# A nanobody interface at the pocket of a peptidylprolyl isomerase

The surface covered by the nanobody was an aromatic pocket and its rim on a peptidylprolyl isomerase from Opisthokonta. Charged side chains lined one part of the rim, while loops elsewhere offered exposed backbone and a hydrophobic patch. All structures and outcomes described here were computed, and no affinity was measured.

Target sequence: MTVTVETLQAGDGQNFPKKGDTVSMHYVGTLLNGNKFDSSRDRGQPFQTKIGVGQVIKGWDEGVPQLSLGQKAKLTCTPDYAYGSRAMGNIIPANSTLIFEVELLKIN

Starting nanobody, numbered sequentially rather than by an antibody scheme: EVQLVESGGGLVQPGGSLRLSCAASGFTSDLYSMSWVRQAPGKGLEWVATIIIYDGKIDYVDSVKGRFTISRDNAKKSLYLQMNSLRAEDTAVYYCAKIEPLLTEGFSRGQGTLVTVSS

Predicted complex (target, then binder):
Amino acid sequence: MTVTVETLQAGDGQNFPKKGDTVSMHYVGTLLNGNKFDSSRDRGQPFQTKIGVGQVIKGWDEGVPQLSLGQKAKLTCTPDYAYGSRAMGNIIPANSTLIFEVELLKIN
Amino acid sequence: EVQLVESGGGLVQPGGSLRLSCAASGFTSDLYSMSWVRQAPGKGLEWVATIIIYDGKIDYVDSVKGRFTISRDNAKKSLYLQMNSLRAEDTAVYYCAKIEPLLTEGFSRGQGTLVTVSS
């Protein structure tokens, strides 16, 4: 139905991304069955994106603004907040719930 | 920005071979995985092959196993698909794709290269 945000490590509680901000994040993405489909940590480089503007899946656009700087969290994105009925090669099946363990490293 | 340019398509007889190439440019980060997908006339996109850069795992759709080989050249940021023992059902526009699981689009692809397998 929506994105679920579970705090794994508290952030500063004060600095939250706003629509249009550029965030730098680490993440590990897994399917419900635990299969990893992506990881910025495996690449050794943070992922940078504007948030709240439709560049990333809806679950990130709505979930990441709920994180404060330094926070680690688990985002659970239902299919309608991810890719819905679209499959992404053999990596993400249609109608997948995506789980992201994320860390907010930098805002702007 | 990100550009993917496929080449190597053409007309070939059943049983023949083709080698497709994909030149990748404009990436600001390392690739997580690269894939070939294809679209036969009047049909949707079908995944064909993926190589995961992170661990080197390769996977194929069953219909091409033993006939197609995906490979890459990291220095040139190029992806290849060697297609042997081609069949009429392999006729399609072939696209190379960078799968980007966070982005709204989910993947980037080029303009495609047409492969026609006909006697």

In the starting model, the binder's CDR3 placed Pro101 and Leu102 in the pocket and hydrogen-bonded to an adjacent loop through Thr104, while CDR2 lay along the rim. Each variant was made from, and compared with, the best design so far, termed the incumbent.

## 1. S29T and P101R

Predicted affinity decreased with S29T and P101R. Binder Ser29 had made no steady contact, whereas Pro101 had rested against target Phe37, Asp38 and Ile92. A long, charged arginine may suit that largely hydrophobic recess poorly, but the variant could not be placed reliably enough to tell.

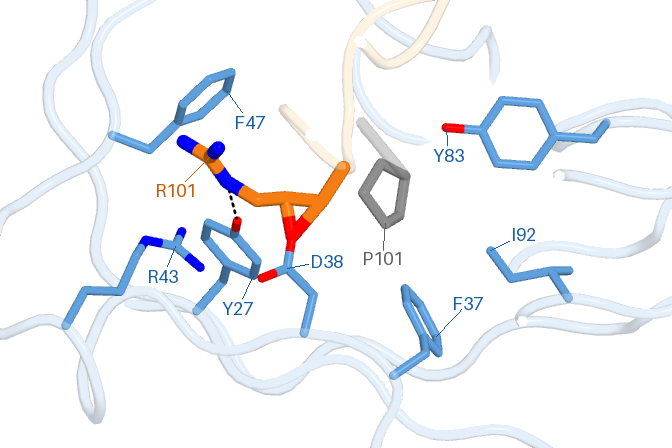
P101R near target Phe37, Asp38 and Ile92, with the old side chain gray, the new one orange and target residues blue. Each close-up shows one of several predicted models, with close polar atoms joined by dashes; the text counts only contacts that most of the models share.

## 2. Y54M and L103G

Y54M with L103G was expected to give a weaker binder. Binder Tyr54 had hydrogen-bonded to target Lys36, and the Leu103 backbone to target Tyr83. Methionine lacks the hydroxyl and glycine could loosen CDR3, although the variant's binding geometry was too uncertain to support either explanation.

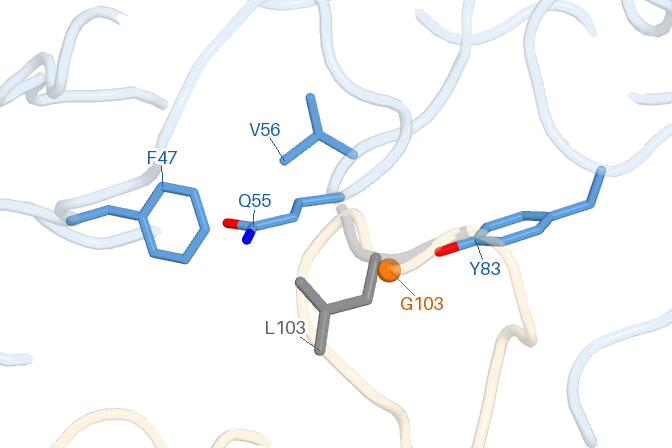
L103G beside target Phe47, Val56 and Tyr83.

## 3. Y32D and L102P

Y32D and L102P brought a large predicted gain, and the variant became the incumbent. In CDR1, Asp32 formed a salt bridge with target Arg43, which tyrosine had only grazed. Pro102 retained leucine's contacts with target Tyr27, Phe47 and Trp60 and its backbone hydrogen bond to target Ile57, though not the contact with target Phe100. Charge pairing, a stiffer loop or both may have contributed.

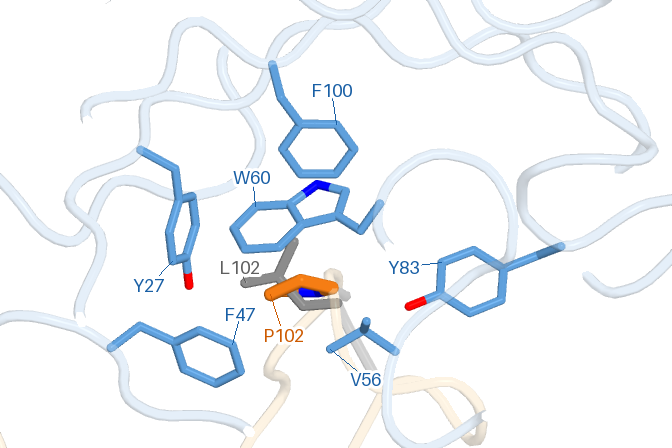
L102P among target Tyr27, Phe47, Trp60 and Phe100.

## 4. S33F and P102L

Combining S33F with P102L lowered predicted affinity. Phe33 reached target Asp38 and Ile91, and Leu102 regained target Phe100, but CDR1 lost contacts with target Asp42, Arg43 and Gln45. The added packing may have come at the expense of fit along the rim.

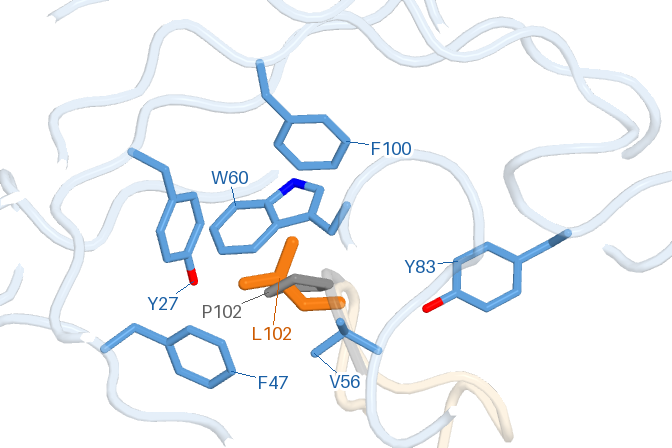
P102L among target Tyr27, Trp60 and Phe100.

## 5. L31D and I52N

Predicted affinity increased with L31D and I52N, and both were carried forward. Asp31 stayed against target Arg43 but left target Asp42; Asn52 stayed against target Ile91 but left target Asn90. A carboxylate near arginine was plausibly favorable, although no new salt bridge appeared and the contacts alone did not explain the gain.

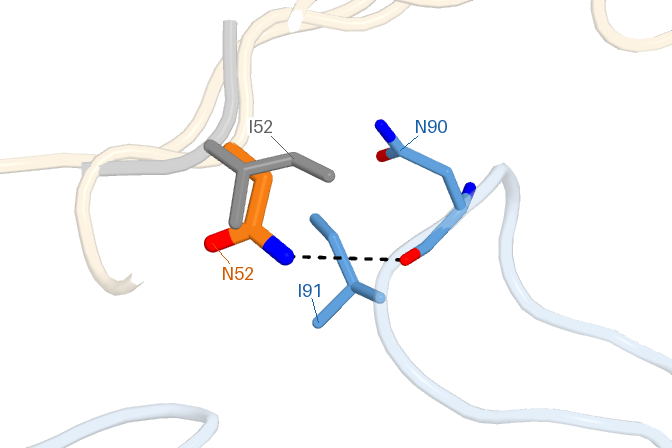
I52N beside target Asn90 and Ile91.

## 6. G106R and F107L

G106R and F107L caused a large predicted loss. Binder Gly106 had only brushed target Tyr83 and Met88, and Phe107 had no consistent partner. No dependable model of the new complex emerged. These residues may shape CDR3, a role in which glycine's small size and backbone freedom can be hard to replace.

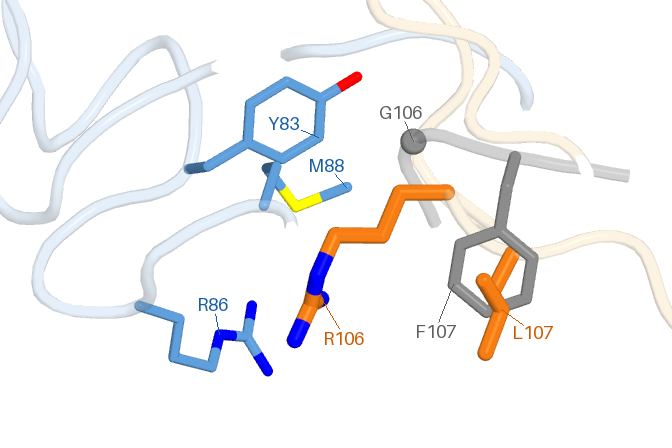
G106R and F107L near target Tyr83, Arg86 and Met88.

## 7. D59H and P102A

The variant carrying D59H and P102A was expected to bind more weakly. His59 added a hydrogen bond to target Asn90, which aspartate had simply touched. Ala102 preserved the backbone bond to target Ile57 but lost proline's contact with target Tyr27, suggesting that a methyl group filled the pocket less well.

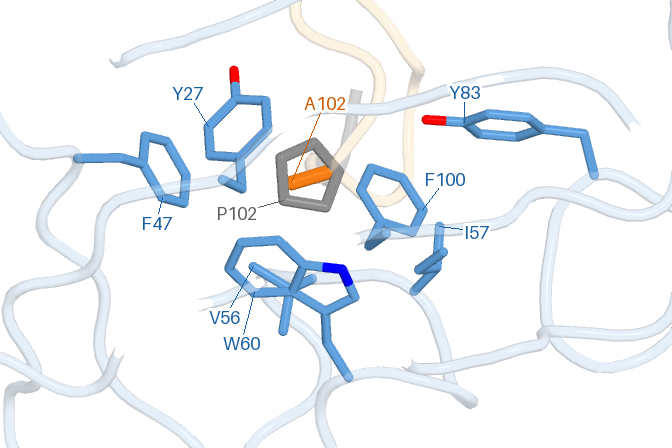
P102A among target Tyr27, Phe47, Ile57 and Trp60.

## 8. D32Y and E100D

D32Y and E100D raised predicted affinity, giving a new incumbent. The restored Tyr32 replaced the salt bridge to target Arg43 with a hydrogen bond and packing. Asp100 gave up glutamate's contact with target Phe47 and only skimmed target Asp38. The salt bridge was evidently dispensable in this setting, but neither mutation could be credited alone.

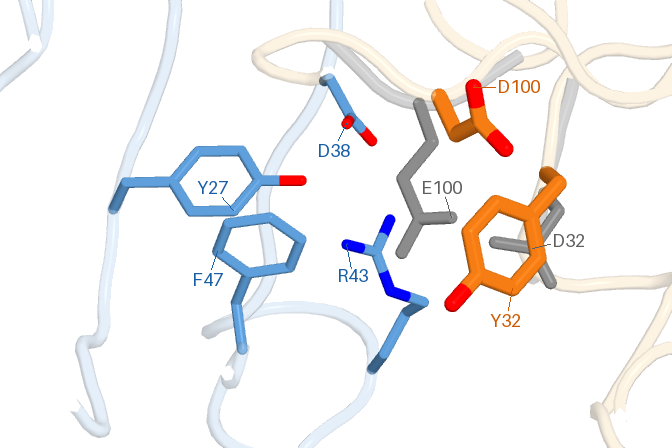
D32Y and E100D near target Asp38, Arg43 and Phe47.

## 9. P101L and F107E

Predicted affinity fell sharply with P101L and F107E. Leu101 kept most of proline's partners but no longer lay against target Asp38, and Glu107 lost phenylalanine's faint contact with target Met88. Such modest changes hardly accounted for the outcome, which may have reflected altered loop conformation.

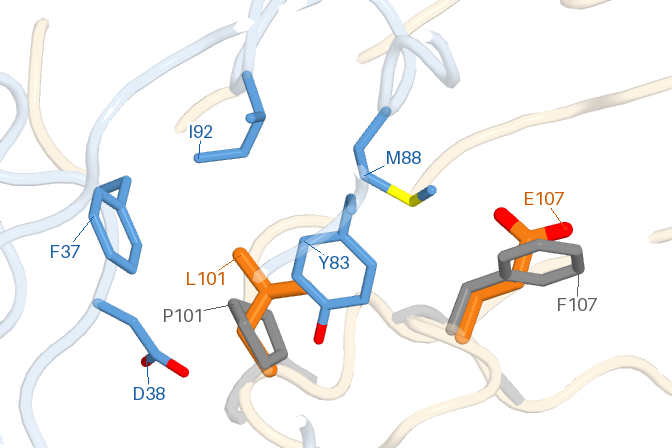
P101L and F107E near target Phe37, Asp38 and Met88.

## 10. N52D and T104I

N52D with T104I left predicted affinity essentially unchanged, and the incumbent was retained. Asp52 still touched target Ile91. Ile104 lost threonine's side-chain hydrogen bonds to the backbone of target Gly54, Gln55 and Val56, but kept its own backbone bonds and packed against target Gln55, Val56 and Ile57. Packing may have compensated for the missing hydroxyl.

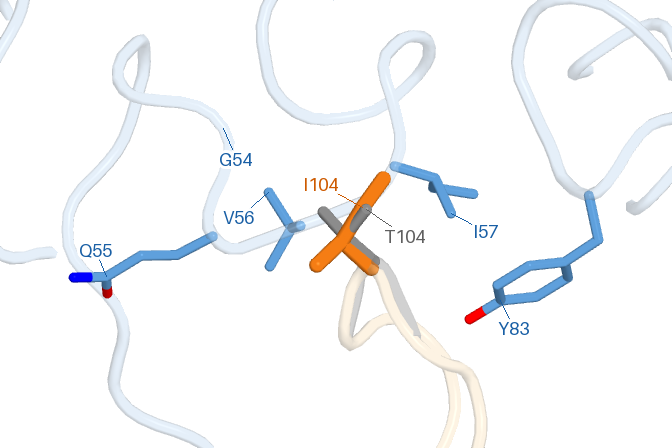
T104I beside target Gly54, Gln55, Val56 and Ile57.

## 11. N52G and I99V

A predicted loss followed N52G and I99V. Both binder positions had touched target Ile91; afterwards valine still did, but glycine did not. Trimming two side chains around the same hydrophobic residue probably left it less well covered.

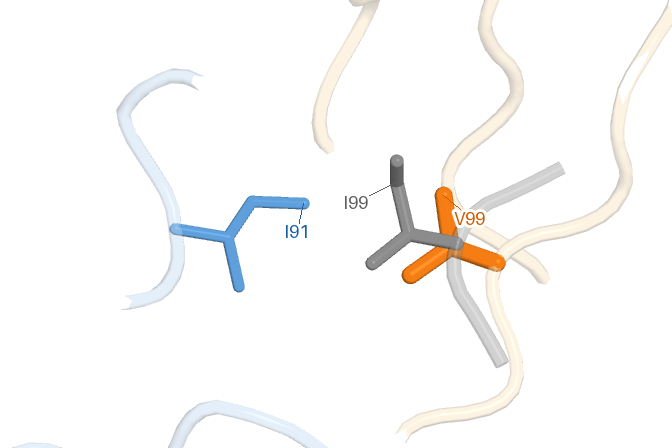
I99V beside target Ile91.

## 12. Y32H and N52V

With Y32H and N52V, the nanobody was expected to be a much weaker binder. His32 remained against target Arg43 without tyrosine's hydrogen bond, while Val52 maintained contact with target Ile91. Histidine's shorter reach offered one explanation, though a cost from the branched valine could not be excluded.

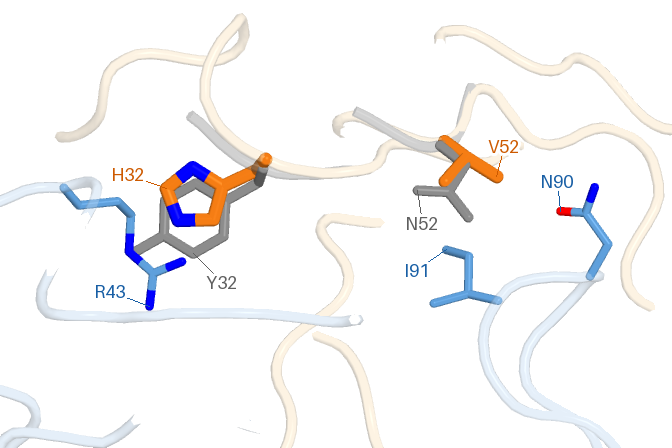
N52V and Y32H near target Arg43, Asn90 and Ile91.

## 13. N52T and T104S

N52T and T104S decreased predicted affinity. Thr52 still met target Ile91, and Ser104 reproduced threonine's hydrogen bonds to target Gly54, Gln55 and Val56. With these interactions preserved, the contacts left the loss unexplained.

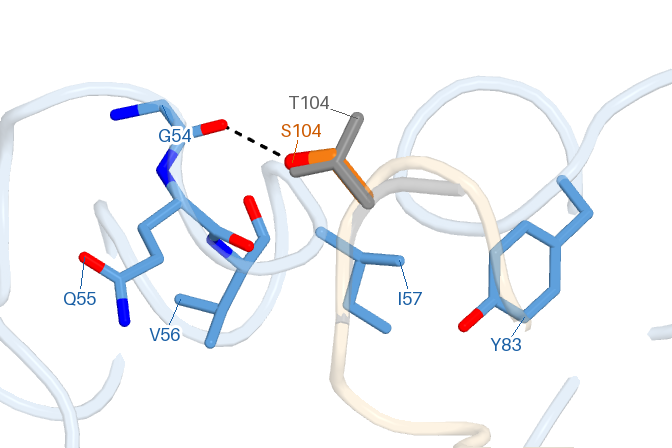
T104S beside target Gly54, Gln55 and Val56.

## 14. P102L and T104S

Pairing P102L with T104S produced a predicted loss. Leu102 touched the same aromatic residues as the incumbent's proline, which by now also reached target Phe100. Ser104 lost the side-chain bond to target Gln55, and the binder's Pro101 backbone switched from target Tyr27 to Tyr83, suggesting that CDR3 sat differently in the pocket.

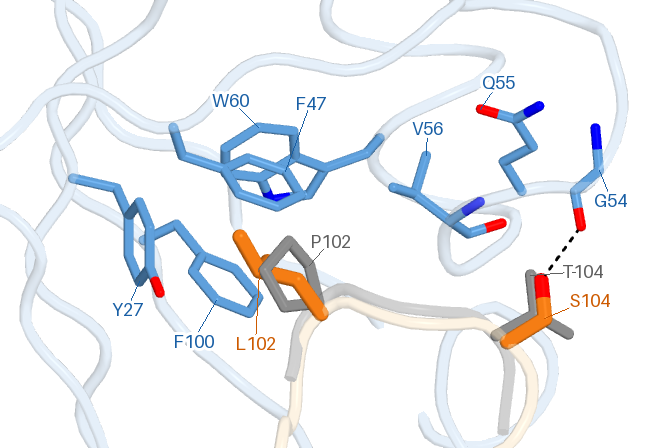
P102L and T104S near target Tyr27, Gln55 and Trp60.

## 15. Y32R and E105D

Y32R and E105D greatly reduced predicted affinity. Arg32 formed a salt bridge with target Asp38, but placed positive charge beside target Arg43, to which tyrosine had hydrogen-bonded. Asp105 lost the backbone bond to target Arg86. Repulsion and the lost bonds may together have outweighed the new charge pair.

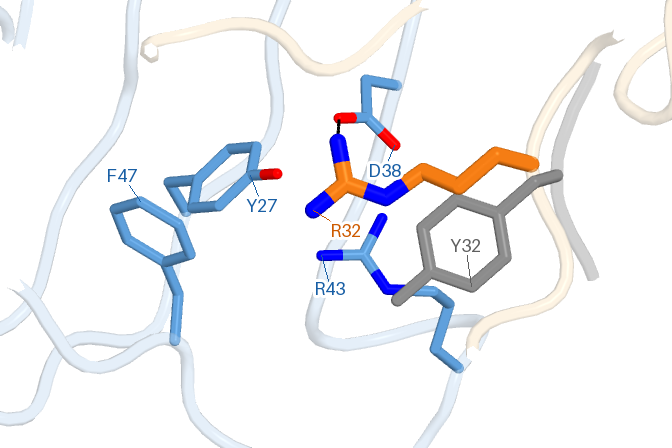
Y32R near target Asp38 and Arg43.

## 16. S33M and D59N

A large predicted loss accompanied S33M and D59N. Met33 kept serine's contact with target Ile91 and added target Phe37, while Asn59 stayed against target Asn90. Binder Ile99, however, lost contact with target Ile91. As with phenylalanine earlier, bulk at position 33 may have displaced neighboring interactions.

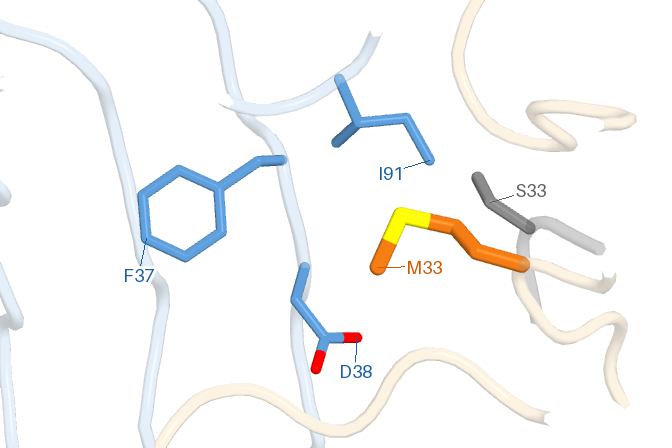
S33M near target Phe37, Asp38 and Ile91.

## 17. Y54V and I99V

Y54V and I99V were expected to weaken binding. Val54 still touched target Lys36 and Phe37, but lacked tyrosine's contact with target Asp38 and its hydrogen bond to the target Ser39 backbone. Val99 retained target Ile91. The visible losses lay at position 54, although I99V had also appeared in an earlier unfavorable pair.

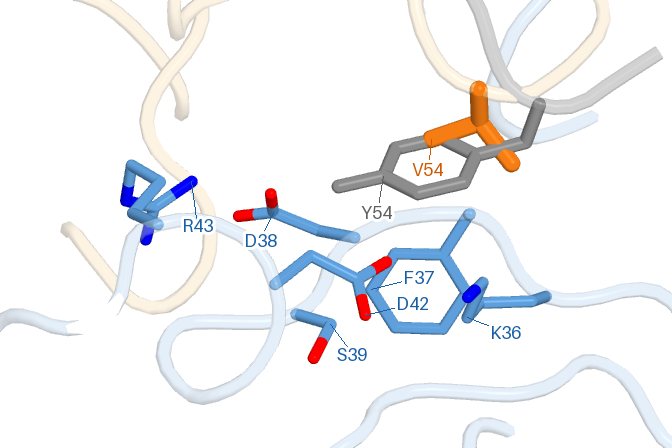
Y54V beside target Lys36, Phe37, Asp38 and Ser39.

## 18. P101Y and T104W

Predicted affinity dropped steeply with P101Y and T104W. Tyr101 extended beyond proline's contacts to target Met88 and Ile91. Trp104, however, kept only the backbone bond with target Gln55, and binder positions 104 and 105 both lost their bonds to target Arg86. The large rings may have pushed this stretch of CDR3 out of position.

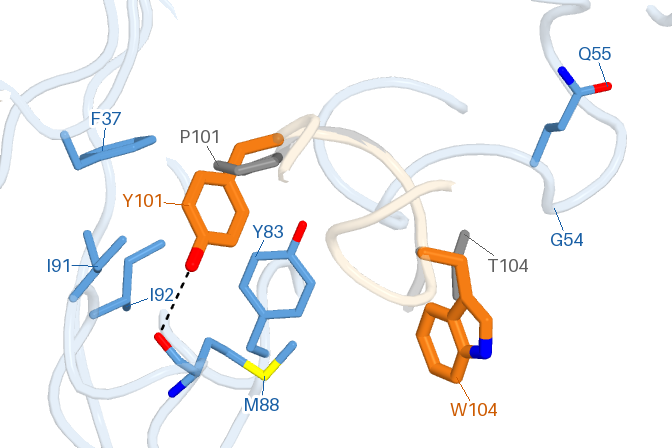
P101Y and T104W near target Gln55, Tyr83, Met88 and Ile91.

## 19. P101L and E105M

P101L with E105M gave a predicted loss. Leu101 again lost packing against target Asp38, and its backbone hydrogen bond moved there from target Tyr27. Met105 made only glancing contacts in place of the backbone bond to target Arg86. Either mutation could have disturbed the seating of the loop.

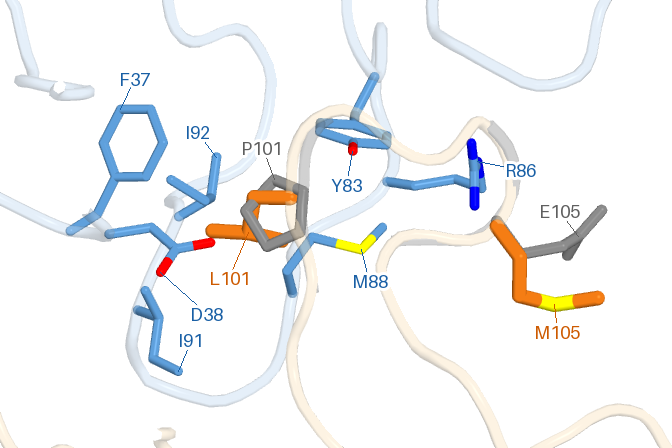
P101L and E105M near target Asp38, Tyr83 and Arg86.

## The best design and the interface it suggested

Variant 8 ranked best overall and was expected to be a much stronger binder than the start. It carried L31D, I52N, E100D and L102P, with position 32 restored to tyrosine.

Final sequence: EVQLVESGGGLVQPGGSLRLSCAASGFTSDDYSMSWVRQAPGKGLEWVATINIYDGKIDYVDSVKGRFTISRDNAKKSLYLQMNSLRAEDTAVYYCAKIDPPLTEGFSRGQGTLVTVSS

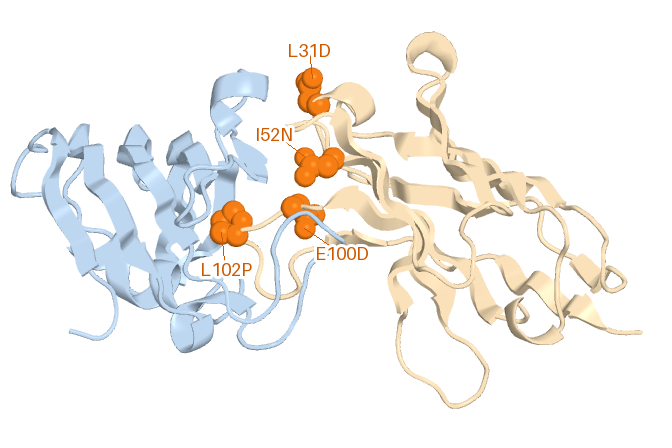
The final complex, with the target pale blue, the binder pale orange and side chains that differ from the start as orange spheres.

Because mutations came in pairs, preferences at single positions remained inferences. The predictions favored a compact CDR3, with Pro101 against target Phe37, Asp38, Tyr83 and Ile92, and Pro102 among target Tyr27, Phe47, Trp60 and Phe100. Backbone hydrogen bonds from binder residues 101 to 105 secured this segment. Threonine suited position 104, where isoleucine was also tolerated alongside N52D.

Around the rim, the predictions favored binder Asp31 and a hydrogen-bonding Tyr32 beside target Arg43, and the ring and hydroxyl of binder Tyr54 along target residues 36 to 39. Target Ile91 was best enclosed by the binder's small Ser33, polar Asn52 and hydrophobic Ile99. The predictions disfavored variants that replaced either proline, put positive charge beside target Arg43, or introduced much larger side chains at binder positions 33, 104 or 106, even when new contacts formed.